Target, an Hpt domain-containing protein from Hypnocyclicus thermotrophus (possibly just one domain of it): MVIIMTNEELKKIFLENNNKILNNLDKNNDNYRQAIHKLCSIAMCFDDDIVIDLSIEIAENKENKKLVKEKLDNLNNYIQINYKNY

Starting nanobody: QVQLVESGGGLVQPGGSLRLSCAASGFTFSDYDMNWYRQVPGQGLEWVTSILVDDQLLYADSVKGRFTVSRDNPKSTVSLQMNSLKPEDTGVYYCMALNPEQPRDRHWGQGTQVTVSS

Predicted structure:
Amino acid sequence: MVIIMTNEELKKIFLENNNKILNNLDKNNDNYRQAIHKLCSIAMCFDDDIVIDLSIEIAENKENKKLVKEKLDNLNNYIQINYKNY
Amino acid sequence: QVQLVESGGGLVQPGGSLRLSCAASGFTFSDYDMNWYRQVPGQGLEWVTSILVDDQLLYADSVKGRFTVSRDNPKSTVSLQMNSLKPEDTGVYYCMALNPEQPRDRHWGQGTQVTVSS
């Protein structure tokens, strides 16, 4: 079991960063690249292969904004369902 | 053989400073994002800061303004200057190298202990 800060805080930070990615999909800028990097870095804290693998897939396909949006929506939904008590 | 070796940890009083270093070998250092994480025993990892291949700096909100990350590509080192240290900064600090073009290609160091206590 992996616990950092509080579990509520881990979930909050991850989802906030995912929203930053979503809000910058139309902007090919440093904010987008930074948010994509944070995605993988924060995902390691979950110790959950589904979270990690989805985050890596998004980062590997960062130029395909449609795929990124689709996979991020899936990842956000996974977190809401499987980490709802966080 | 890939190796990341952290150093510079120790015991410091609240408000004090420490400088951590991570020496890398066995890979093309300039191709990797460098990351610092920390872990309190019995708890999970917390992401602290990153310095990307293009030298962009990212900080967790809890350390922003107090910590400064830097890298020296010719020397294959990343450093973390930690100022205004608090007891909640206590933990084992890990260096992690991540290839942004192939994020499965990532490597962890062994950690260095930082203890902030009176």
């Amino acid at each position: 079991m992996v616990i950092i800060m509080t579990n509520e805080e881990l979930k909050k930070i991850f989802l906030e960063n995912n929203n930053k990615i979503l809000n910058n999909l139309d902007k090919n800028n440093d904010n987008y690249r930074q948010a994509i990097h944070k995605l993988c870095s924060i995902a390691m804290c979950f110790d959950d292969d589904i979270v990690i693998d989805l985050s890596i897939e998004i980062a590997e396909n960062k130029e395909n904004k449609k795929l990124v949006k689709e996979k991020l929506d899936n990842l956000n939904n996974y977190i809401q369902i499987n980490y709802k008590n966080y | 053989q890939v190796q990341l070796v952290e150093s510079g940890g120790g015991l410091v009083q609240p408000g004090g400073s420490l400088r951590l270093s991570c020496a890398a070998s066995g890979f093309t250092f300039s191709d990797y994002d460098m990351n610092w994480y920390r872990q309190v025993p019995g708890q999970g990892l917390e992401w602290v800061t990153s310095i990307l291949v293009d030298d962009q700096l990212l900080y967790a909100d809890s350390v922003k303004g107090r910590f400064t990350v830097s890298r020296d590509n010719p020397k294959s080192t990343v450093s973390l200057q930690m100022n205004s240290l608090k007891p909640e900064d206590t933990g084992v600090y890990y260096c992690m190298a991540l290839n942004p073009e192939q994020p499965r290609d990532r490597h962890w160091g062994q950690g260095t202990q930082v203890t902030v206590s009176s």

The site is mostly helical. Target H37 lies among the binder's CDR1 and CDR2 residues, with target D30, R33, Q34 and K38 nearby. The binder's framework covers target S41, C45 and part of the N-terminal loop, while CDR3 reaches target M44, I56, E60 and K62.

All structures and binding verdicts here come from computation, not experiment. Numbering is sequential along each chain, with no antibody scheme. Replacements are always in the binder, and each variant is built on and compared with the running best, initially the starting nanobody.

## Variant 1: L58I/R106N

The pair L58I/R106N is predicted to be helpful and becomes the running best. In CDR2, isoleucine 58 rests against target Q34, H37 and K38, just as leucine did. In CDR3, arginine 106 lay against target M44, which the shorter asparagine only grazes. Framework L45 also gains contact with target C45. Removing a charge beside a hydrophobic methionine could help, but this variant alone cannot apportion the credit.

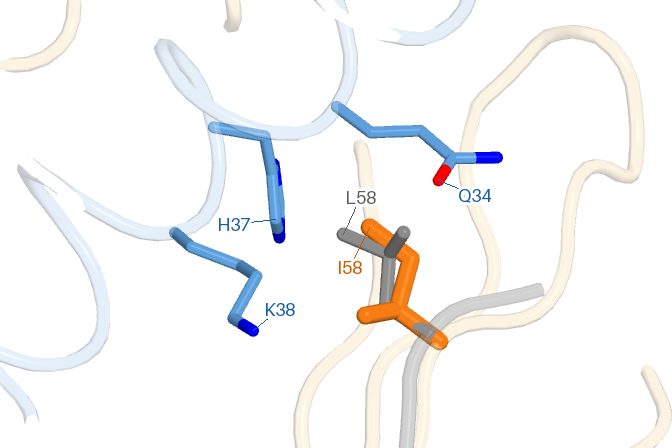
L58I beside target Q34, H37 and K38, with the old side chain gray, the new one orange and target residues blue. These views use one predicted model apiece and draw its polar contacts as dashes; a bond that most other predictions lack is treated as absent in the text.

## Variant 2: R104L

With R104L, predicted affinity falls sharply. In the running best, this CDR3 arginine forms a salt bridge with target D53 and leans on target I56. Leucine keeps the hydrophobic contact but cannot pair with an acid, so the salt bridge is probably what makes arginine valuable here.

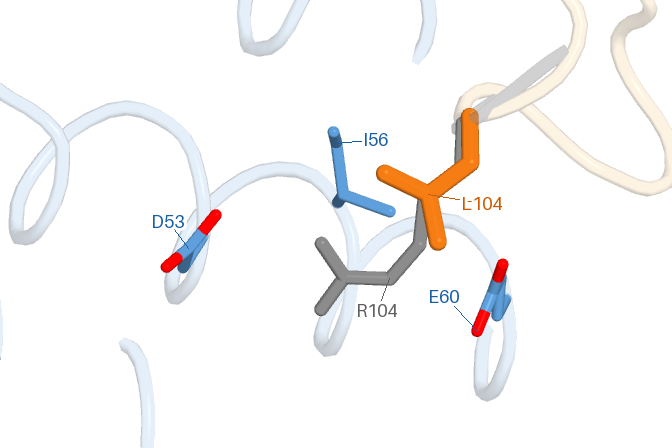
R104L with target D53, I56 and E60.

## Variant 3: Q56E/I58L

Q56E/I58L is predicted to be very harmful. Binder Q56, in CDR2, touches target D30 and hydrogen-bonds to target Q34. Glutamate keeps that bond but loses D30, plausibly because the acids repel. Leucine 58 makes no consistent contact, and framework Y37 loses target M44.

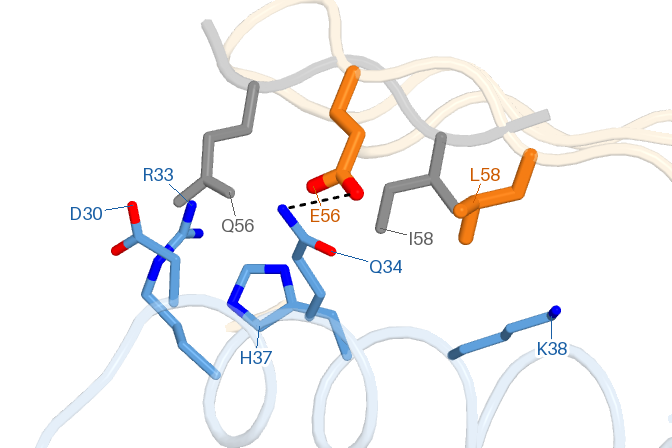
Q56E/I58L near target D30, R33, Q34, H37 and K38.

## Variant 4: I58K/L98E

Predicted affinity drops steeply with I58K/L98E. Binder I58 sat against target Q34, H37 and K38, while L98 in CDR3 brushed target H37, C40 and M44. The variant cannot be placed reliably, so its contacts are unknown. Lysine beside target K38 and glutamate near a largely nonpolar patch are both plausible liabilities.

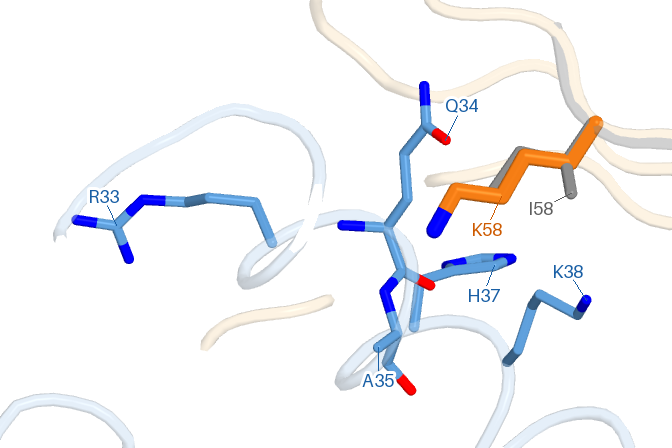
I58K, laid onto the earlier pose, near target Q34, H37 and K38.

## Variant 5: Q56R

Q56R on its own is predicted to do considerable harm. Arginine still touches target Q34, but loses glutamine's hydrogen bond to it and the contact with target D30. Binder N35 and S50 also lose their hydrogen bonds to target H37, and binder Y37 leaves target M44. A positive charge might seem a natural partner for D30, but the longer side chain appears to unsettle the surrounding interface.

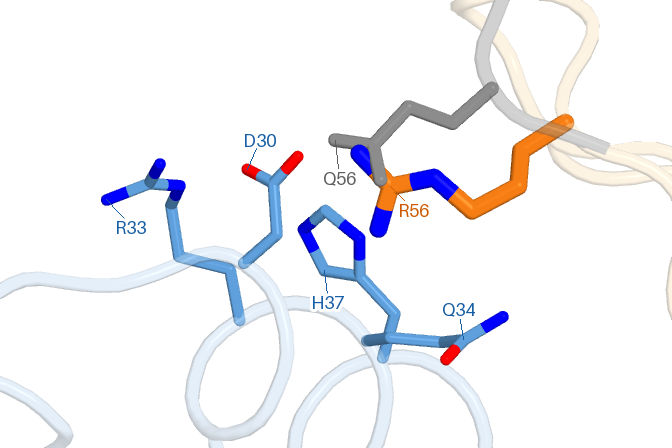
Q56R with target D30, R33, Q34 and H37.

## Variant 6: E101Q/P103T

For E101Q/P103T, predicted affinity falls a long way. In CDR3, E101 formed a salt bridge with target K62, and P103 nestled against target C40, I56 and E60. No dependable binding geometry emerges for the variant. Glutamine removes the charge and threonine frees a backbone that proline constrained, so either could be responsible.

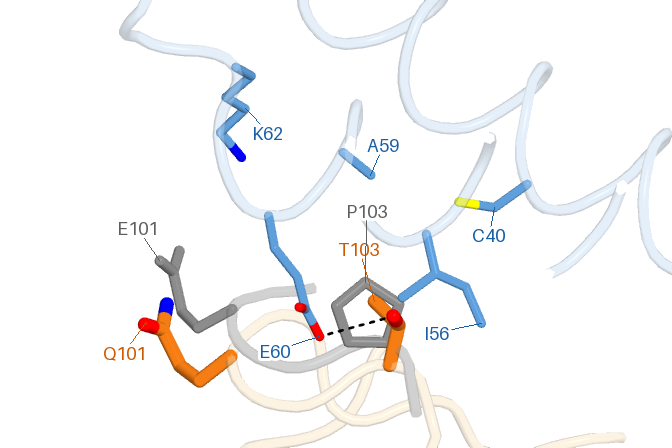
E101Q/P103T near target C40, I56, E60 and K62.

## Variant 7: D33Q/M96V

D33Q/M96V is predicted to be strongly harmful. Binder D33, in CDR1, hydrogen-bonded to target H37. The nanobody now docks differently, with glutamine bonding to the side chain and backbone of target S41. In CDR3, valine 96 loses methionine's light touch on target M44. New hydrogen bonds need not mean a better design, especially when the whole binder has moved.

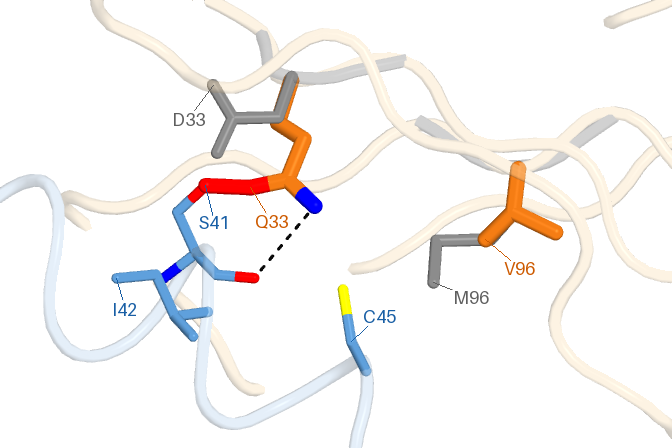
D33Q/M96V with target S41, I42 and C45, the old binder laid onto the new pose.

## Variant 8: I58L

I58L is predicted to be harmless, with no real gain either, so the running best keeps isoleucine. Leucine holds target Q34 and H37 but lets go of K38, while binder Q56 gains a hydrogen bond to target D30.

This helps untangle earlier pairs. The variant is simply the starting nanobody plus R106N, so R106N probably supplies the gain in variant 1. Likewise, Q56E is the likely cause of the loss in variant 3.

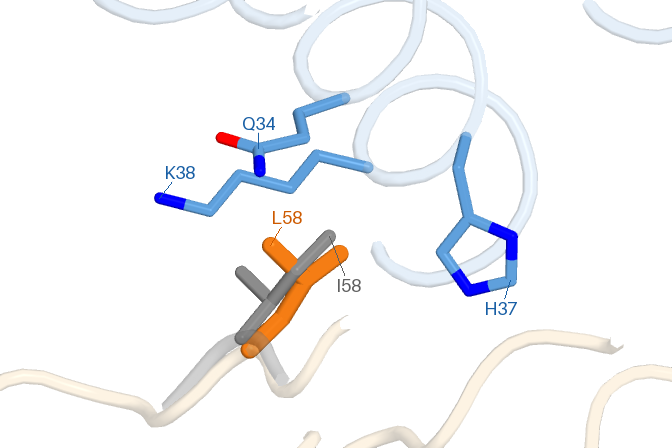
I58L beside target Q34, H37 and K38.

## Variant 9: S50R/L52P

With S50R/L52P, predicted affinity plunges. Both original CDR2 residues touched target H37, and the serine hydrogen-bonded to it. The variant's placement is too uncertain to interpret. Arginine may be too large for the space, or proline may distort CDR2.

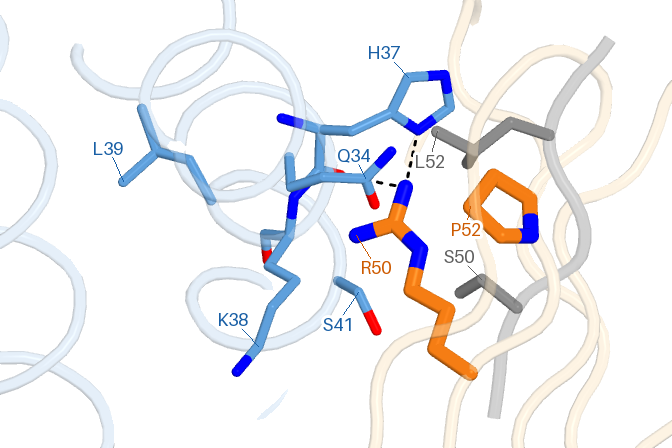
S50R/L52P near target Q34, H37, K38 and S41.

## Variant 10: P103L

The single replacement P103L is predicted to be very harmful. Proline fitted against target C40, I56 and E60, whereas the leucine variant finds no convincing placement. Hydrophobicity alone seems insufficient here, and proline's compact ring or its hold on the loop's shape probably matters.

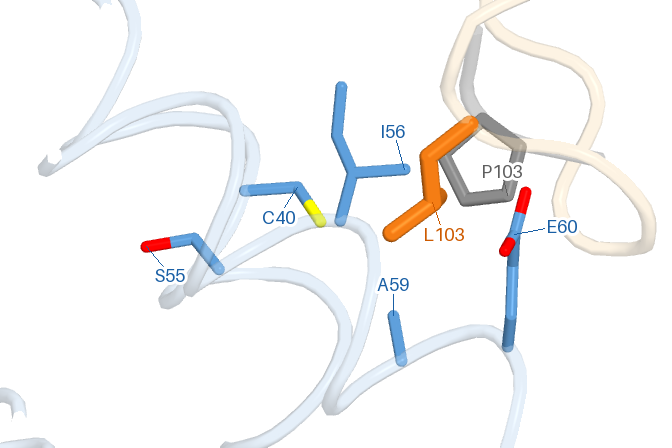
P103L, laid onto the earlier pose, near target C40, I56, A59 and E60.

## Variant 11: E101Y

Predicted affinity falls heavily with E101Y. Tyrosine cannot reproduce glutamate's salt bridge to target K62, and the modelled complex becomes unreliable. Together with variant 6, this suggests that the negative charge matters, although tyrosine's bulk may add to the damage.

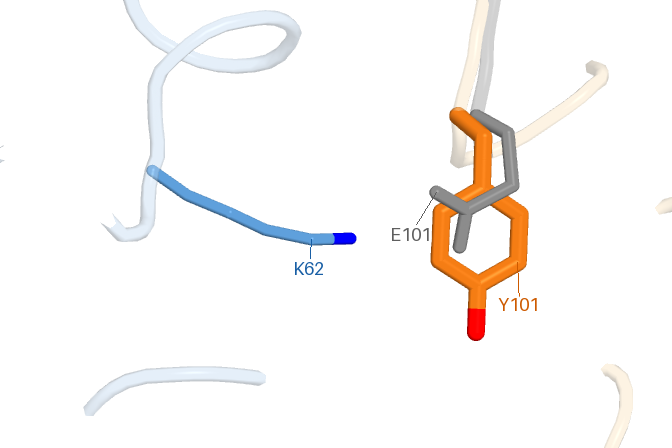
E101Y, laid onto the earlier pose, beside target K62.

## Variant 12: N35P

With N35P, predicted affinity rises greatly, and this becomes the running best, on top of L58I/R106N. The CDR1 asparagine hydrogen-bonded to target H37 and S41. Proline gives up those bonds and sits against H37. Binder L52 now reaches target Q34 and binder M96 settles onto target M44, although binder D54 comes close to the like-charged target D30.

Buried hydrogen bonds must repay the cost of shedding water, so a small nonpolar ring may be the better bargain here, and it may let neighbouring residues seat more snugly.

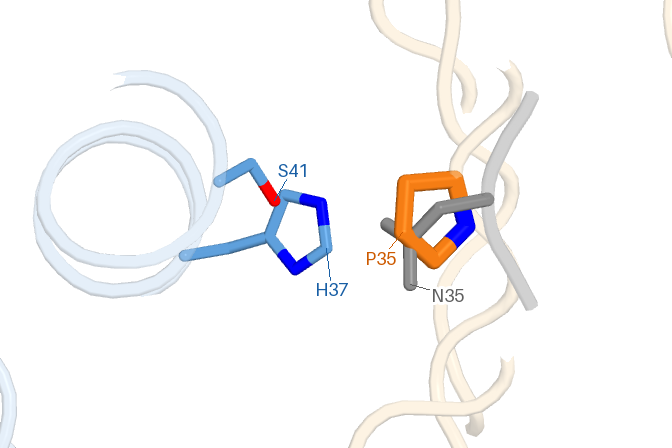
N35P with target H37 and S41.

## Variant 13: P103R

P103R is predicted to do severe harm. Proline's fit against target C40, I56 and E60 gives way to a complex that cannot be modelled with confidence. Arginine could in principle pair with E60, but as with leucine, a larger and more flexible residue seems a poor substitute for the ring.

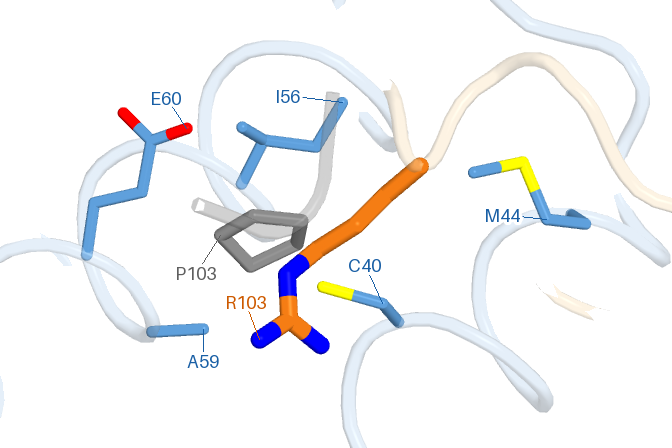
P103R near target C40, M44, I56 and E60.

## Variant 14: D33S/P35L

D33S/P35L lowers predicted affinity substantially. Binder D33 and P35 both contacted target H37. In the variant's altered docking, serine hydrogen-bonds to target S41, and leucine only skims target S41 and M44. As in variant 7, replacing D33 coincides with a shifted binder, though the bulkier leucine could also be the cause.

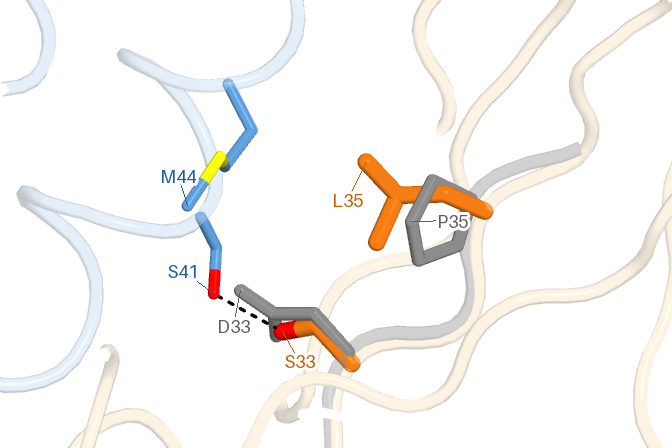
D33S/P35L with target S41 and M44, the old binder laid onto the new pose.

## Variant 15: D33E/P35S

Predicted affinity is far lower with D33E/P35S. These positions held target H37 through a hydrogen bond and a ring contact, and the variant has no trustworthy placement. Keeping the negative charge at 33 is not enough in this pair. Glutamate's extra length, the loss of proline or both may be to blame.

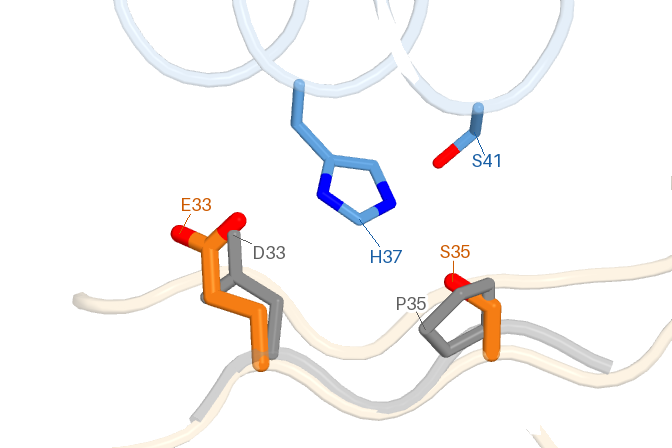
D33E/P35S, laid onto the earlier pose, near target H37 and S41.

## Variant 16: L98P

L98P is predicted to be highly harmful. Leucine only lightly touched target H37, C40 and S41. Proline lies against S41, but with the nanobody docked another way. Such faint original contacts hardly explain the loss, so proline may be reshaping CDR3.

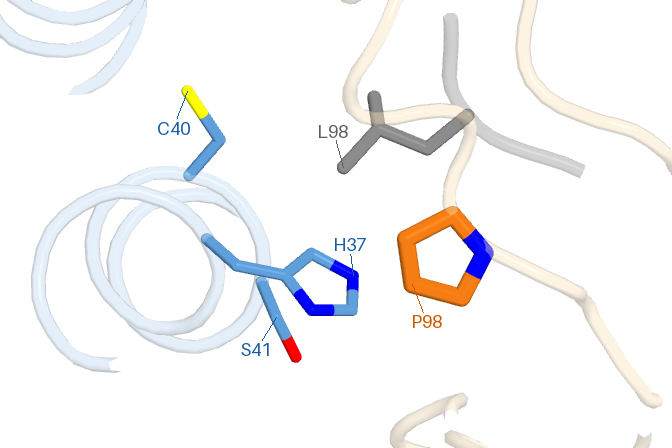
L98P with target H37, C40 and S41.

## Variant 17: Q56M/I58L

With Q56M/I58L, predicted affinity falls markedly. Methionine touches target D30, R33 and Q34 but cannot make glutamine's hydrogen bonds to D30 and Q34. Leucine 58 keeps isoleucine's contacts. Binder L52 loses target Q34, and the backbone of binder P100 loses a hydrogen bond to target K62. Since I58L was neutral on the earlier background, Q56M is the likelier cause.

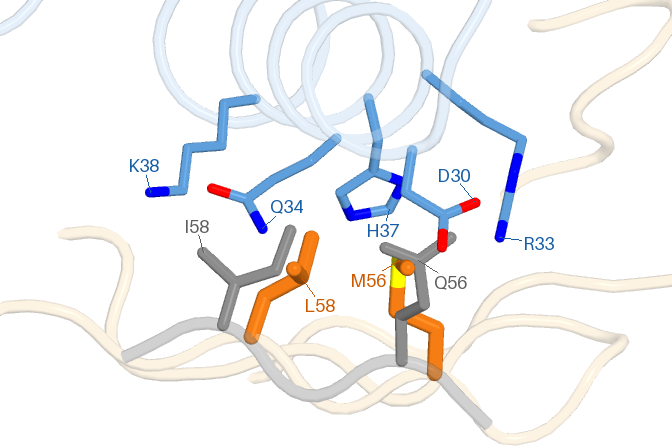
Q56M/I58L near target D30, R33, Q34, H37 and K38.

## The overall best

Variant 12, carrying N35P/L58I/R106N, is the best design. Its modelled interface is confident, and its predicted affinity is far above that of the start.

Final sequence: QVQLVESGGGLVQPGGSLRLSCAASGFTFSDYDMPWYRQVPGQGLEWVTSILVDDQLIYADSVKGRFTVSRDNPKSTVSLQMNSLKPEDTGVYYCMALNPEQPRDNHWGQGTQVTVSS

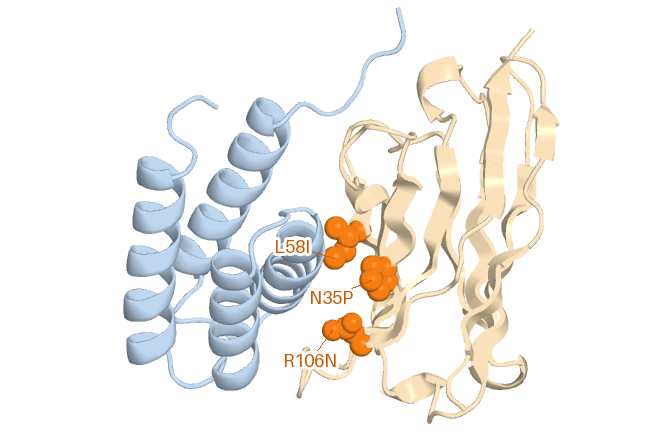
The final complex, with the target pale blue, the binder pale orange and side chains that differ from the start as orange spheres.

## What this target wants

The predictions favor a close fit around target H37, with proline at binder position 35 and a hydrophobic residue at 58, where isoleucine and leucine do about equally well. Binder D33, S50 and L52 complete that pocket and look worth keeping, though they were only replaced in pairs. At binder position 56, glutamine's neutral amide suits target D30 and Q34 better than the charged or nonpolar alternatives tried.

In CDR3, the predictions favor glutamate at 101 for target K62, arginine at 104 for target D53, and proline at 103 against target C40, I56 and E60. Asparagine appears preferable to arginine at 106. Framework Y37 and W47 cover the surface around target S41, but their importance is untested.

The changes to avoid, on this computed evidence, are removing either CDR3 salt bridge, putting a large side chain at 103 and putting proline at 98.